Scientist: Which surface does this nanobody cover on its target, a DUF985 domain-containing protein from Ascomycota?
The target sequence is MSWTEKAIEQLGLIPHPEGGYFKETDRATSTISAPASYSQSPPTRNLTTTIFYLLDSRSPKGHFHTNKSPTTHFHHRGRGIYVLIPKDGSRDVIEYEVGQESGRLQWIVTGEYWKASYLPEGEEGCLISEVVAPGFEFDDHEFMSKEELVRLVGEEKAKKYEWLLRKEEQKE
The starting nanobody is EVQLVESGGGLVQAGESLRLSCAASGSTSGIVMMGWYRQPPGKQREGVAAIFEAGYPMYAESVKGRFAISKANAKNTVYLQMNSLRPEDTAVYYCKVTRAARKYWGQGTQVTVSS

Predicted complex (target, then binder):
């Protein structure tokens, strides 16, 4: 049994719609008013929410998405690559490795970015925790469209990154 | 395009149950999430329940323990079983489907709970 199969079983991880696997581990009962820029459905947010998140060989990609709240990530095991695209087009695509070898054991991604992640070739898995504050709500979450990718990075570079988009199966 | 057909709304007494259905048709491959939202009279639309393609349900705090979301994959249909209904559950209920980056909404079905 691989360490990733063991982690899925022991932590009760289930498939995530972004790709990979997750388990929500906490949802703080204290709430705050949703900031004006957030969805007002609901009108409040839990103070924090936390998950485990895993990529493995069977589901090695966290597809491009965004969330209104900052997400603080904490590395546990393995290696991963993060890909960030600023929503305002102010900078080029940002890529970095996370894990013990890179020394990036904690990183924050805000709602100013589209975010994807994936396993480097040959890597067995990447296990992290995420803290979202204010806490996660569905209506604060979006998947990146191909149109948005092309708008932000141009058609040529979009070809390089489109494999990280959550795909529609066939065109309607 | 995804077309959504909602059914099951109506007028009921407090404490009773209703079951909403939403059938998705058209280009339904790539659906990652199906769910229900509601708009109470004079208020903004709010999320009620959602279910991932893998079957994981999520609920608004106000309905946990009373409502249950489920789906029939072969029919691309999502259900909302609403038990122990209260007058504050009165709203127009909307089906929502997320297909990759695109979101589709139903026309809404009225649920009215009298005291």
């Amino acid at each position: 049994m691989s360490w990733t199969e063991k982690a899925i079983e022991q932590l009760g991880l289930i498939p995530h719609p972004e790709g990979g696997y997750f388990k929500e581990t906490d949802r703080a009962t204290s709430t705050i008013s949703a900031p004006a820029s957030y969805s007002q459905s609901p009108p409040t947010r839990n103070l924090t929410t936390t998950i485990f998140y895993l990529l493995d060989s069977r589901s090695p990609k966290g597809h491009f998405h965004t969330n209104k709240s900052p997400t603080t990530h904490f590395h546990h095991r393995g290696r991963g690559i993060y890909v960030l695209i600023p929503k305002d087009g102010s900078r080029d695509v940002i890529e970095y490795e996370v894990g013990q070898e890179s020394g990036r054991l904690q990183w924050i991604v805000t709602g100013e970015y589209w975010k994807a992640s994936y396993l480097p070739e040959g890597e067995e898995g990447c296990l992290i925790s995420e803290v979202v504050a204010p806490g996660f709500e569905f209506d604060d979450h979006e998947f990146m469209s191909k149109e948005e990718l092309v708008r932000l990075v141009g058609e040529e570079k979009a070809k390089k990154y489109e494999w990280l988009l959550r795909k529609e199966e066939q065109k309607e | 395009e995804v077309q959504l057909v909602e059914s099951g709304g109506g007028l009921v007494q407090a404490g009773e149950s209703l079951r909403l259905s939403c059938a998705a048709s058209g280009s339904t491959s790539g659906i990652v999430m199906m769910g229900w939202y509601r708009q109470p009279p004079g208020k903004q639309r709010e999320g009620v329940a959602a279910i991932f393609e893998a079957g994981y349900p999520m609920y608004a705090e106000s309905v946990k323990g009373r409502f249950a979301i489920s789906k029939a994959n072969a029919k691309n249909t999502v259900y909302l079983q609403m038990n122990s209904l209260r007058p504050e559950d009165t709203a127009v209920y909307y089906c929502k489907v997320t297909r990759a980056a695109r979101k589709y909404w139903g026309q809404g079905t009225q649920v009215t709970v009298s005291s």

Colleague: It covers an aromatic patch around the target's F22, F138 and F143, and a charged tail that includes R166 and E168. All structures and binding outcomes here are model predictions, not measurements. Numbering is sequential along each chain, not by an antibody scheme.

Scientist: What do R to I at position 102 and Y to Q at position 104 do in CDR3?

Colleague: Predicted binding is greatly reduced. Binder R102 forms salt bridges with target E147 and E168, which isoleucine cannot make, while Y104 has no stable contact. The model cannot place this design reliably, so blaming the lost charge is only an inference.

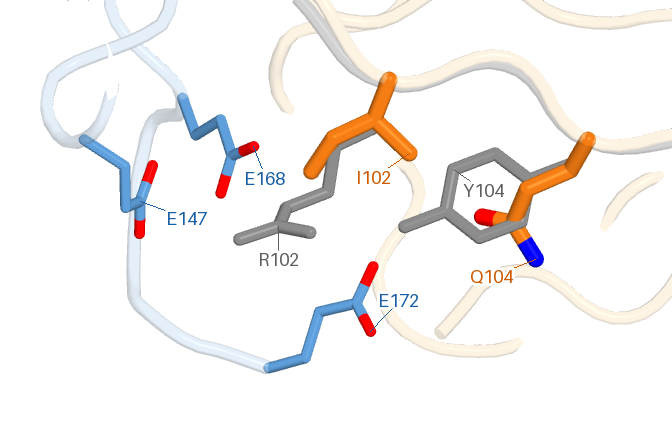
R to I at position 102 and Y to Q at position 104, overlaid on the earlier pose near target E147, E168 and E172, with old side chains gray, new ones orange and target residues blue. These views use one predicted model apiece and draw its polar contacts as dashes; some don't hold up in repeat predictions, and the text doesn't count them.

Scientist: And R to G at position 99 with K to Q at position 103?

Colleague: That is predicted to be strongly deleterious, and the pose becomes uncertain. Binder R99 pairs with target E168 and E172, while K103 grazes H141 and E142. Removing positive charge near this acidic surface may hurt, as may glycine's flexibility.

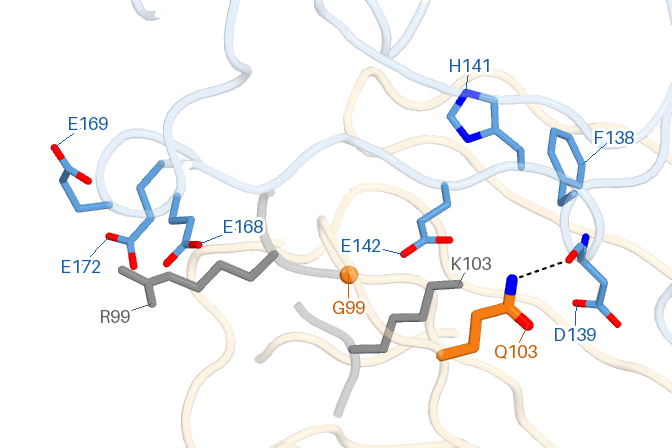
R to G at position 99 and K to Q at position 103, with target residues including E142, E168 and E172.

Scientist: What about E to I at position 53, in CDR2?

Colleague: Predicted binding is improved, making this the running best. The salt bridge to target R166 goes, and isoleucine finds no lasting partner. However, binder V32 moves from target R166 to P17, and binder Y56 hydrogen-bonds to target E24. Perhaps losing the charge lets the loops settle differently.

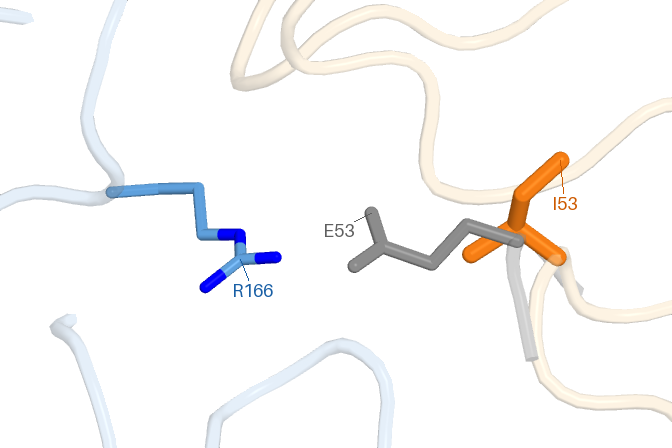
E to I at position 53, beside target R166.

Scientist: Next door, how does A to G at position 54 fare?

Colleague: It comes out behind the running best in the prediction. Alanine rests against target P15, whereas glycine only brushes I14 and P15, and binder F52 loses target F22. A more flexible CDR2 may fit less snugly.

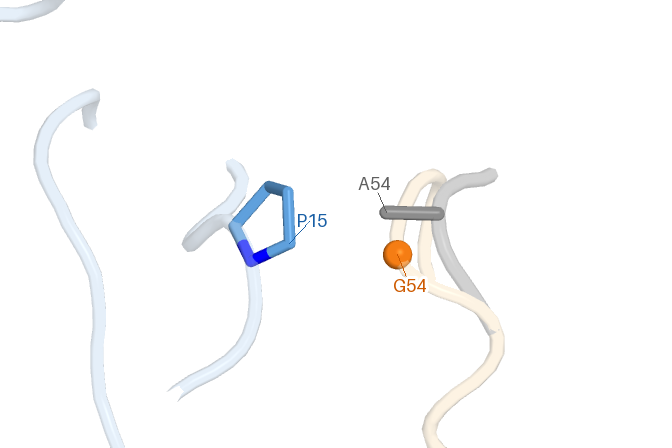
A to G at position 54, beside target P15.

Scientist: Suppose CDR3 takes T to Q at position 98 and R to L at position 99?

Colleague: Predicted binding is stronger, and both mutations join the running best. Glutamine lightly touches target F143 as well as F138, and binder V32 regains target R166. By now R99 merely lies against target E168, a contact leucine keeps, so its charge seems dispensable. Neither mutation can be credited alone.

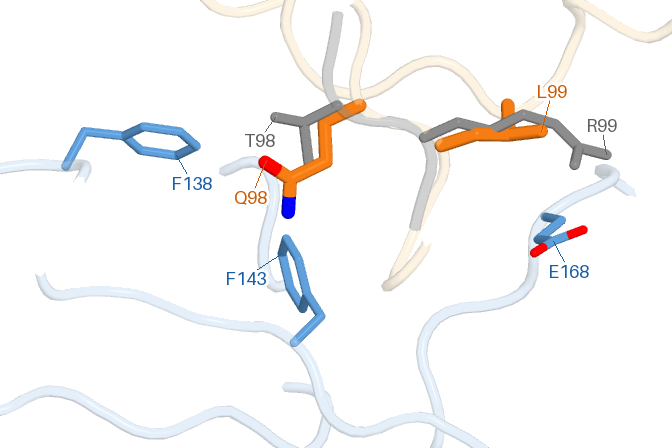
T to Q at position 98 and R to L at position 99, with target F138, F143 and E168.

Scientist: How about F to P at position 52 with G to A at position 55?

Colleague: The pair is predicted to impair binding severely, leaving no dependable pose. Binder F52 nestles among target P17, F22 and F138, while G55 skims I14. Proline removes the aromatic ring, and alanine may also strain the turn.

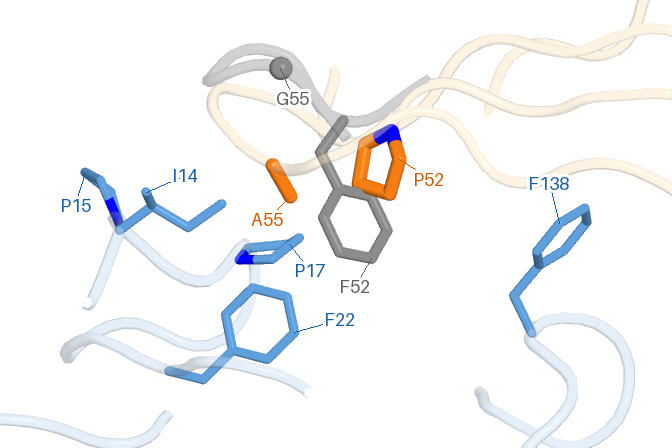
F to P at position 52 and G to A at position 55, with target I14, P17, F22 and F138.

Scientist: What follows from Y to L at position 56 and R to I at position 102?

Colleague: Predicted binding is much weaker. Leucine keeps target F22 but loses I14 and the hydrogen bond to E24, and binder F52 also leaves F22. Isoleucine touches target E168 without arginine's salt bridge. Either site could be responsible.

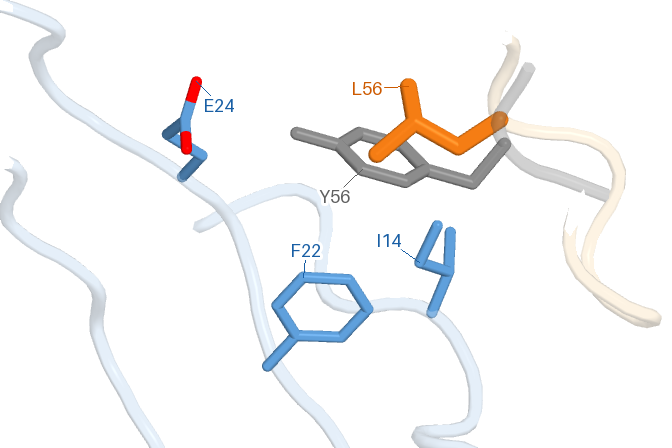
Y to L at position 56, with target I14, F22 and E24.

Scientist: And L to I at position 99 with A to G at position 100?

Colleague: This design is predicted to be deleterious. Binder L99 lies against target E168, and A100 against R166, K167 and E168. Their replacements make only glancing contacts, suggesting that the tip of CDR3 fits the tail less closely.

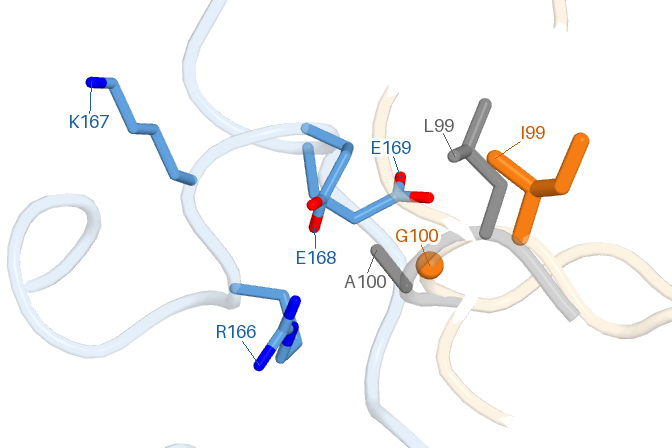
L to I at position 99 and A to G at position 100, with target R166 through E169.

Scientist: What happens with T to V at position 28 and A to P at position 54?

Colleague: The design comes out ahead in the prediction and becomes the running best. Position 28, in CDR1, has no regular contact either way, and proline trades target P15 for a light touch on I14. Binder V32, F52 and I53 gain target F143, H16 and P17 respectively, although F52 and Y56 leave F22, and Y56 loses E24. Proline may stiffen CDR2 usefully, but its effect is not isolated.

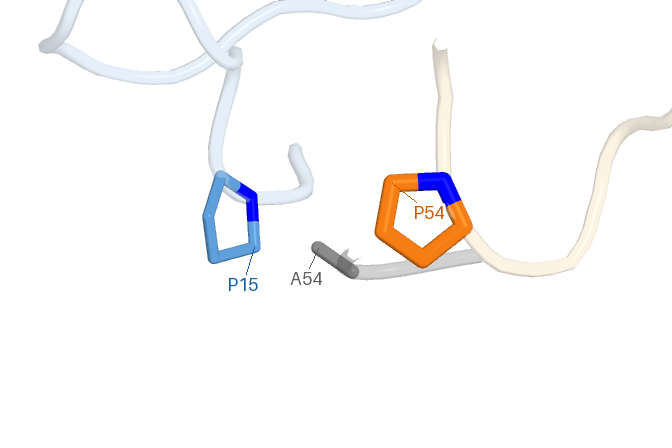
A to P at position 54, beside target P15.

Scientist: Then P to D at position 54 with L to E at position 99?

Colleague: Predicted binding is sharply reduced, with no trustworthy placement. Both mutations add negative charge where binder P54 skims target I14 and L99 meets target E168. Repulsion from E168 is plausible, as is a looser CDR2.

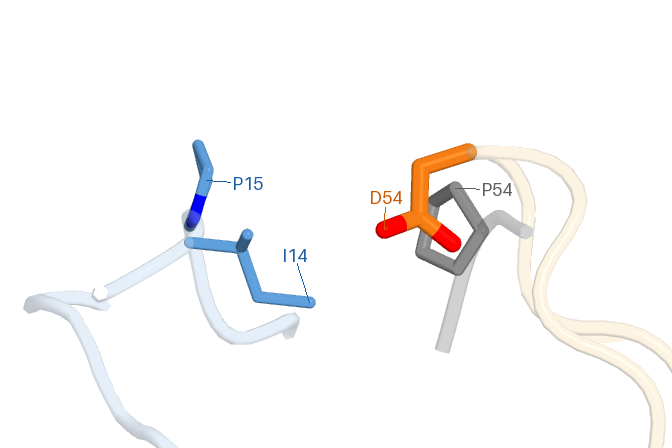
P to D at position 54, overlaid on the earlier pose near target I14 and P15.

Scientist: What about Q to T at position 98 and K to Y at position 103?

Colleague: It falls far behind in the prediction. Threonine loses the light contacts with target F138 and F143. In the running best, binder K103 forms a salt bridge with target E142, which tyrosine only grazes. Binder K96 gains a bridge to target D139, apparently without compensating.

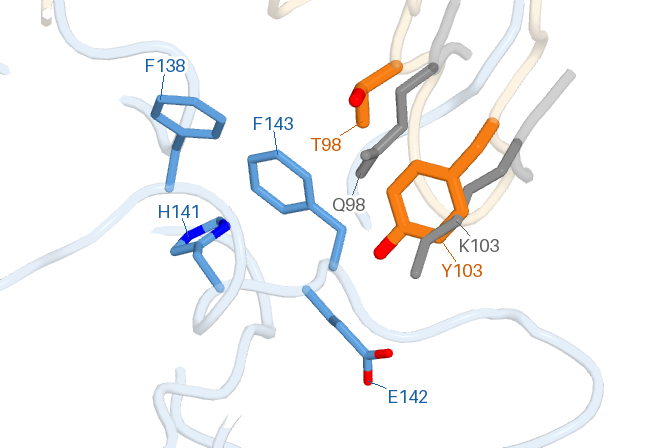
Q to T at position 98 and K to Y at position 103, with target F138, H141, E142 and F143.

Scientist: How does Y to H at position 56 do alone?

Colleague: It is predicted to impair binding greatly. Histidine still meets target I14, but binder F52 loses target H16, and I53 loses P17 and F22. The larger tyrosine may support the seating of its CDR2 neighbours.

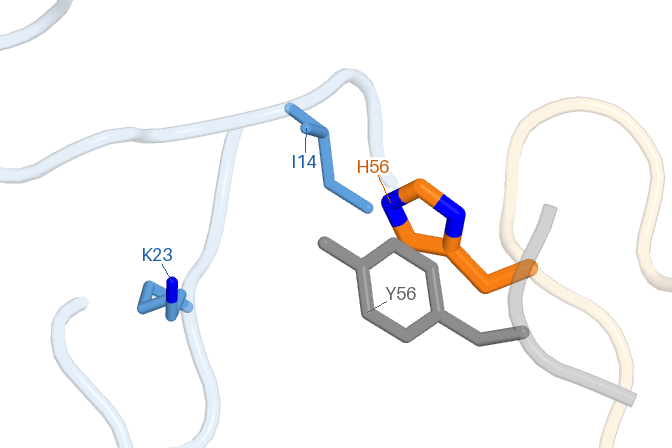
Y to H at position 56, with target I14 and K23.

Scientist: In CDR1, what of G to N at position 30 with V to P at position 32?

Colleague: Predicted binding is far weaker. Binder G30 makes a backbone hydrogen bond with target E168, whereas asparagine just brushes E169. Valine sits against target F143 and R166, while proline keeps only a faint touch on R166.

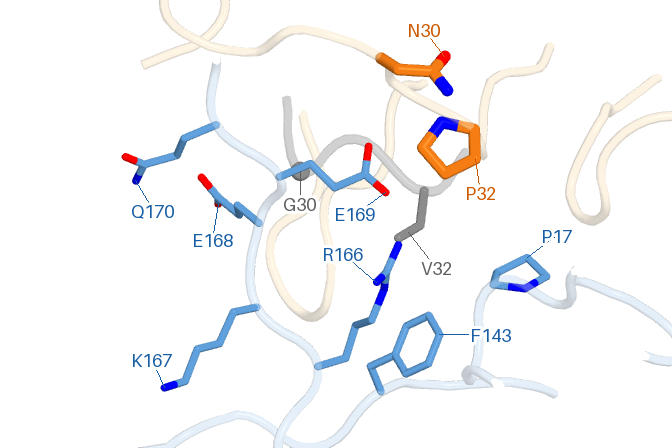
G to N at position 30 and V to P at position 32, with target residues including F143, R166, E168 and E169.

Scientist: And V to P at position 32 by itself?

Colleague: That too is predicted to be highly deleterious, so this mutation suffices for a large loss. Proline holds neither target F143 nor R166, though binder F52 gains target F136 and H141. Its ring may distort CDR1.

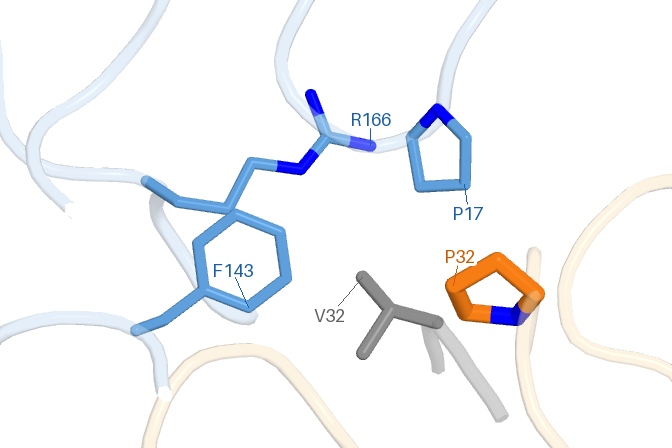
V to P at position 32, with target P17, F143 and R166.

Scientist: What if P to G at position 54 accompanies Y to H at position 56?

Colleague: Predicted binding is again heavily reduced. Glycine grazes target P15 rather than I14, and histidine keeps I14. Binder F52, I53 and M58 lose target H16, F22 and F138 respectively. Histidine alone is already costly, so glycine's share is unclear.

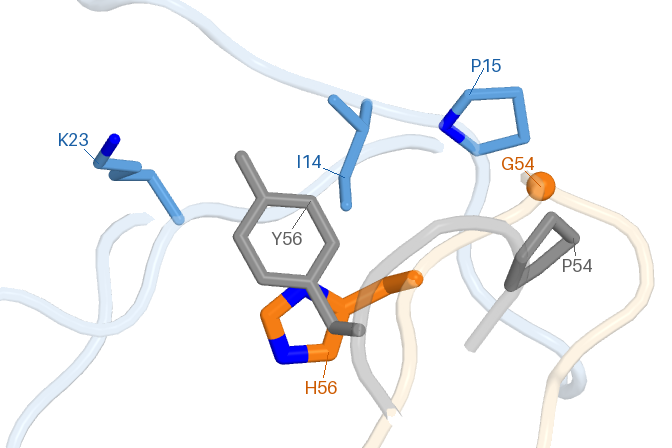
P to G at position 54 and Y to H at position 56, with target I14, P15 and K23.

Scientist: And F to Y at position 52?

Colleague: The mutation is predicted to impair binding. Tyrosine retains target P17 and F138 but loses H16 and F143. Its added hydroxyl may fit poorly in this largely nonpolar site.

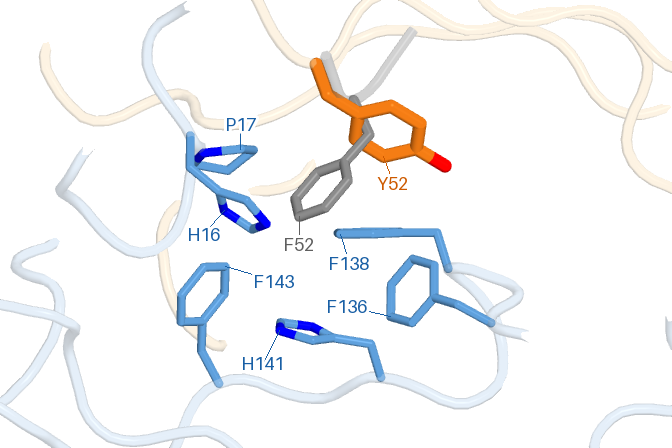
F to Y at position 52, with target residues including H16, P17, F138 and F143.

Scientist: Which design is best overall?

Colleague: The one carrying V28, I53, P54, Q98 and L99. Its predicted binding is much stronger than the starting nanobody's, and its interface is modelled with confidence.
Its sequence is EVQLVESGGGLVQAGESLRLSCAASGSVSGIVMMGWYRQPPGKQREGVAAIFIPGYPMYAESVKGRFAISKANAKNTVYLQMNSLRPEDTAVYYCKVQLAARKYWGQGTQVTVSS

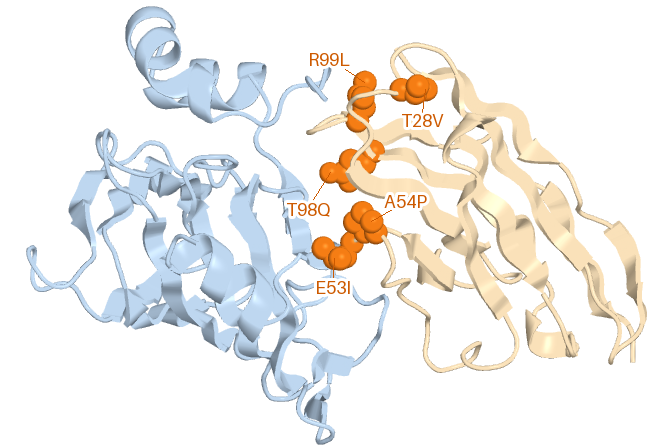
The whole final complex, with the target pale blue, the binder pale orange and side chains that differ from the start as orange spheres.

Scientist: So what does this target want from a binder?

Colleague: The predictions favor a hydrophobic centre, with binder F52 and I53 against target H16 and P17, V32 against F143, and Y56 against I14. Binder F52, M33 and M58 gather around target F138. Framework Y37 and G47 hydrogen-bond to target D139 and S41, though neither is varied here.

On the acidic side, they favor binder L99 and A100 against target E168, G30 bonding to its backbone, and positive R102 and K103 pairing with E168 and E142. Support for those binder residues comes from paired mutations, so it is less certain.

The single mutations argue against proline at binder position 32, tyrosine at 52, glutamate at 53, glycine at 54 and histidine at 56. More tentatively, the predictions disfavor adding acidic side chains at 54 and 99 or removing the positive charges at 102 and 103.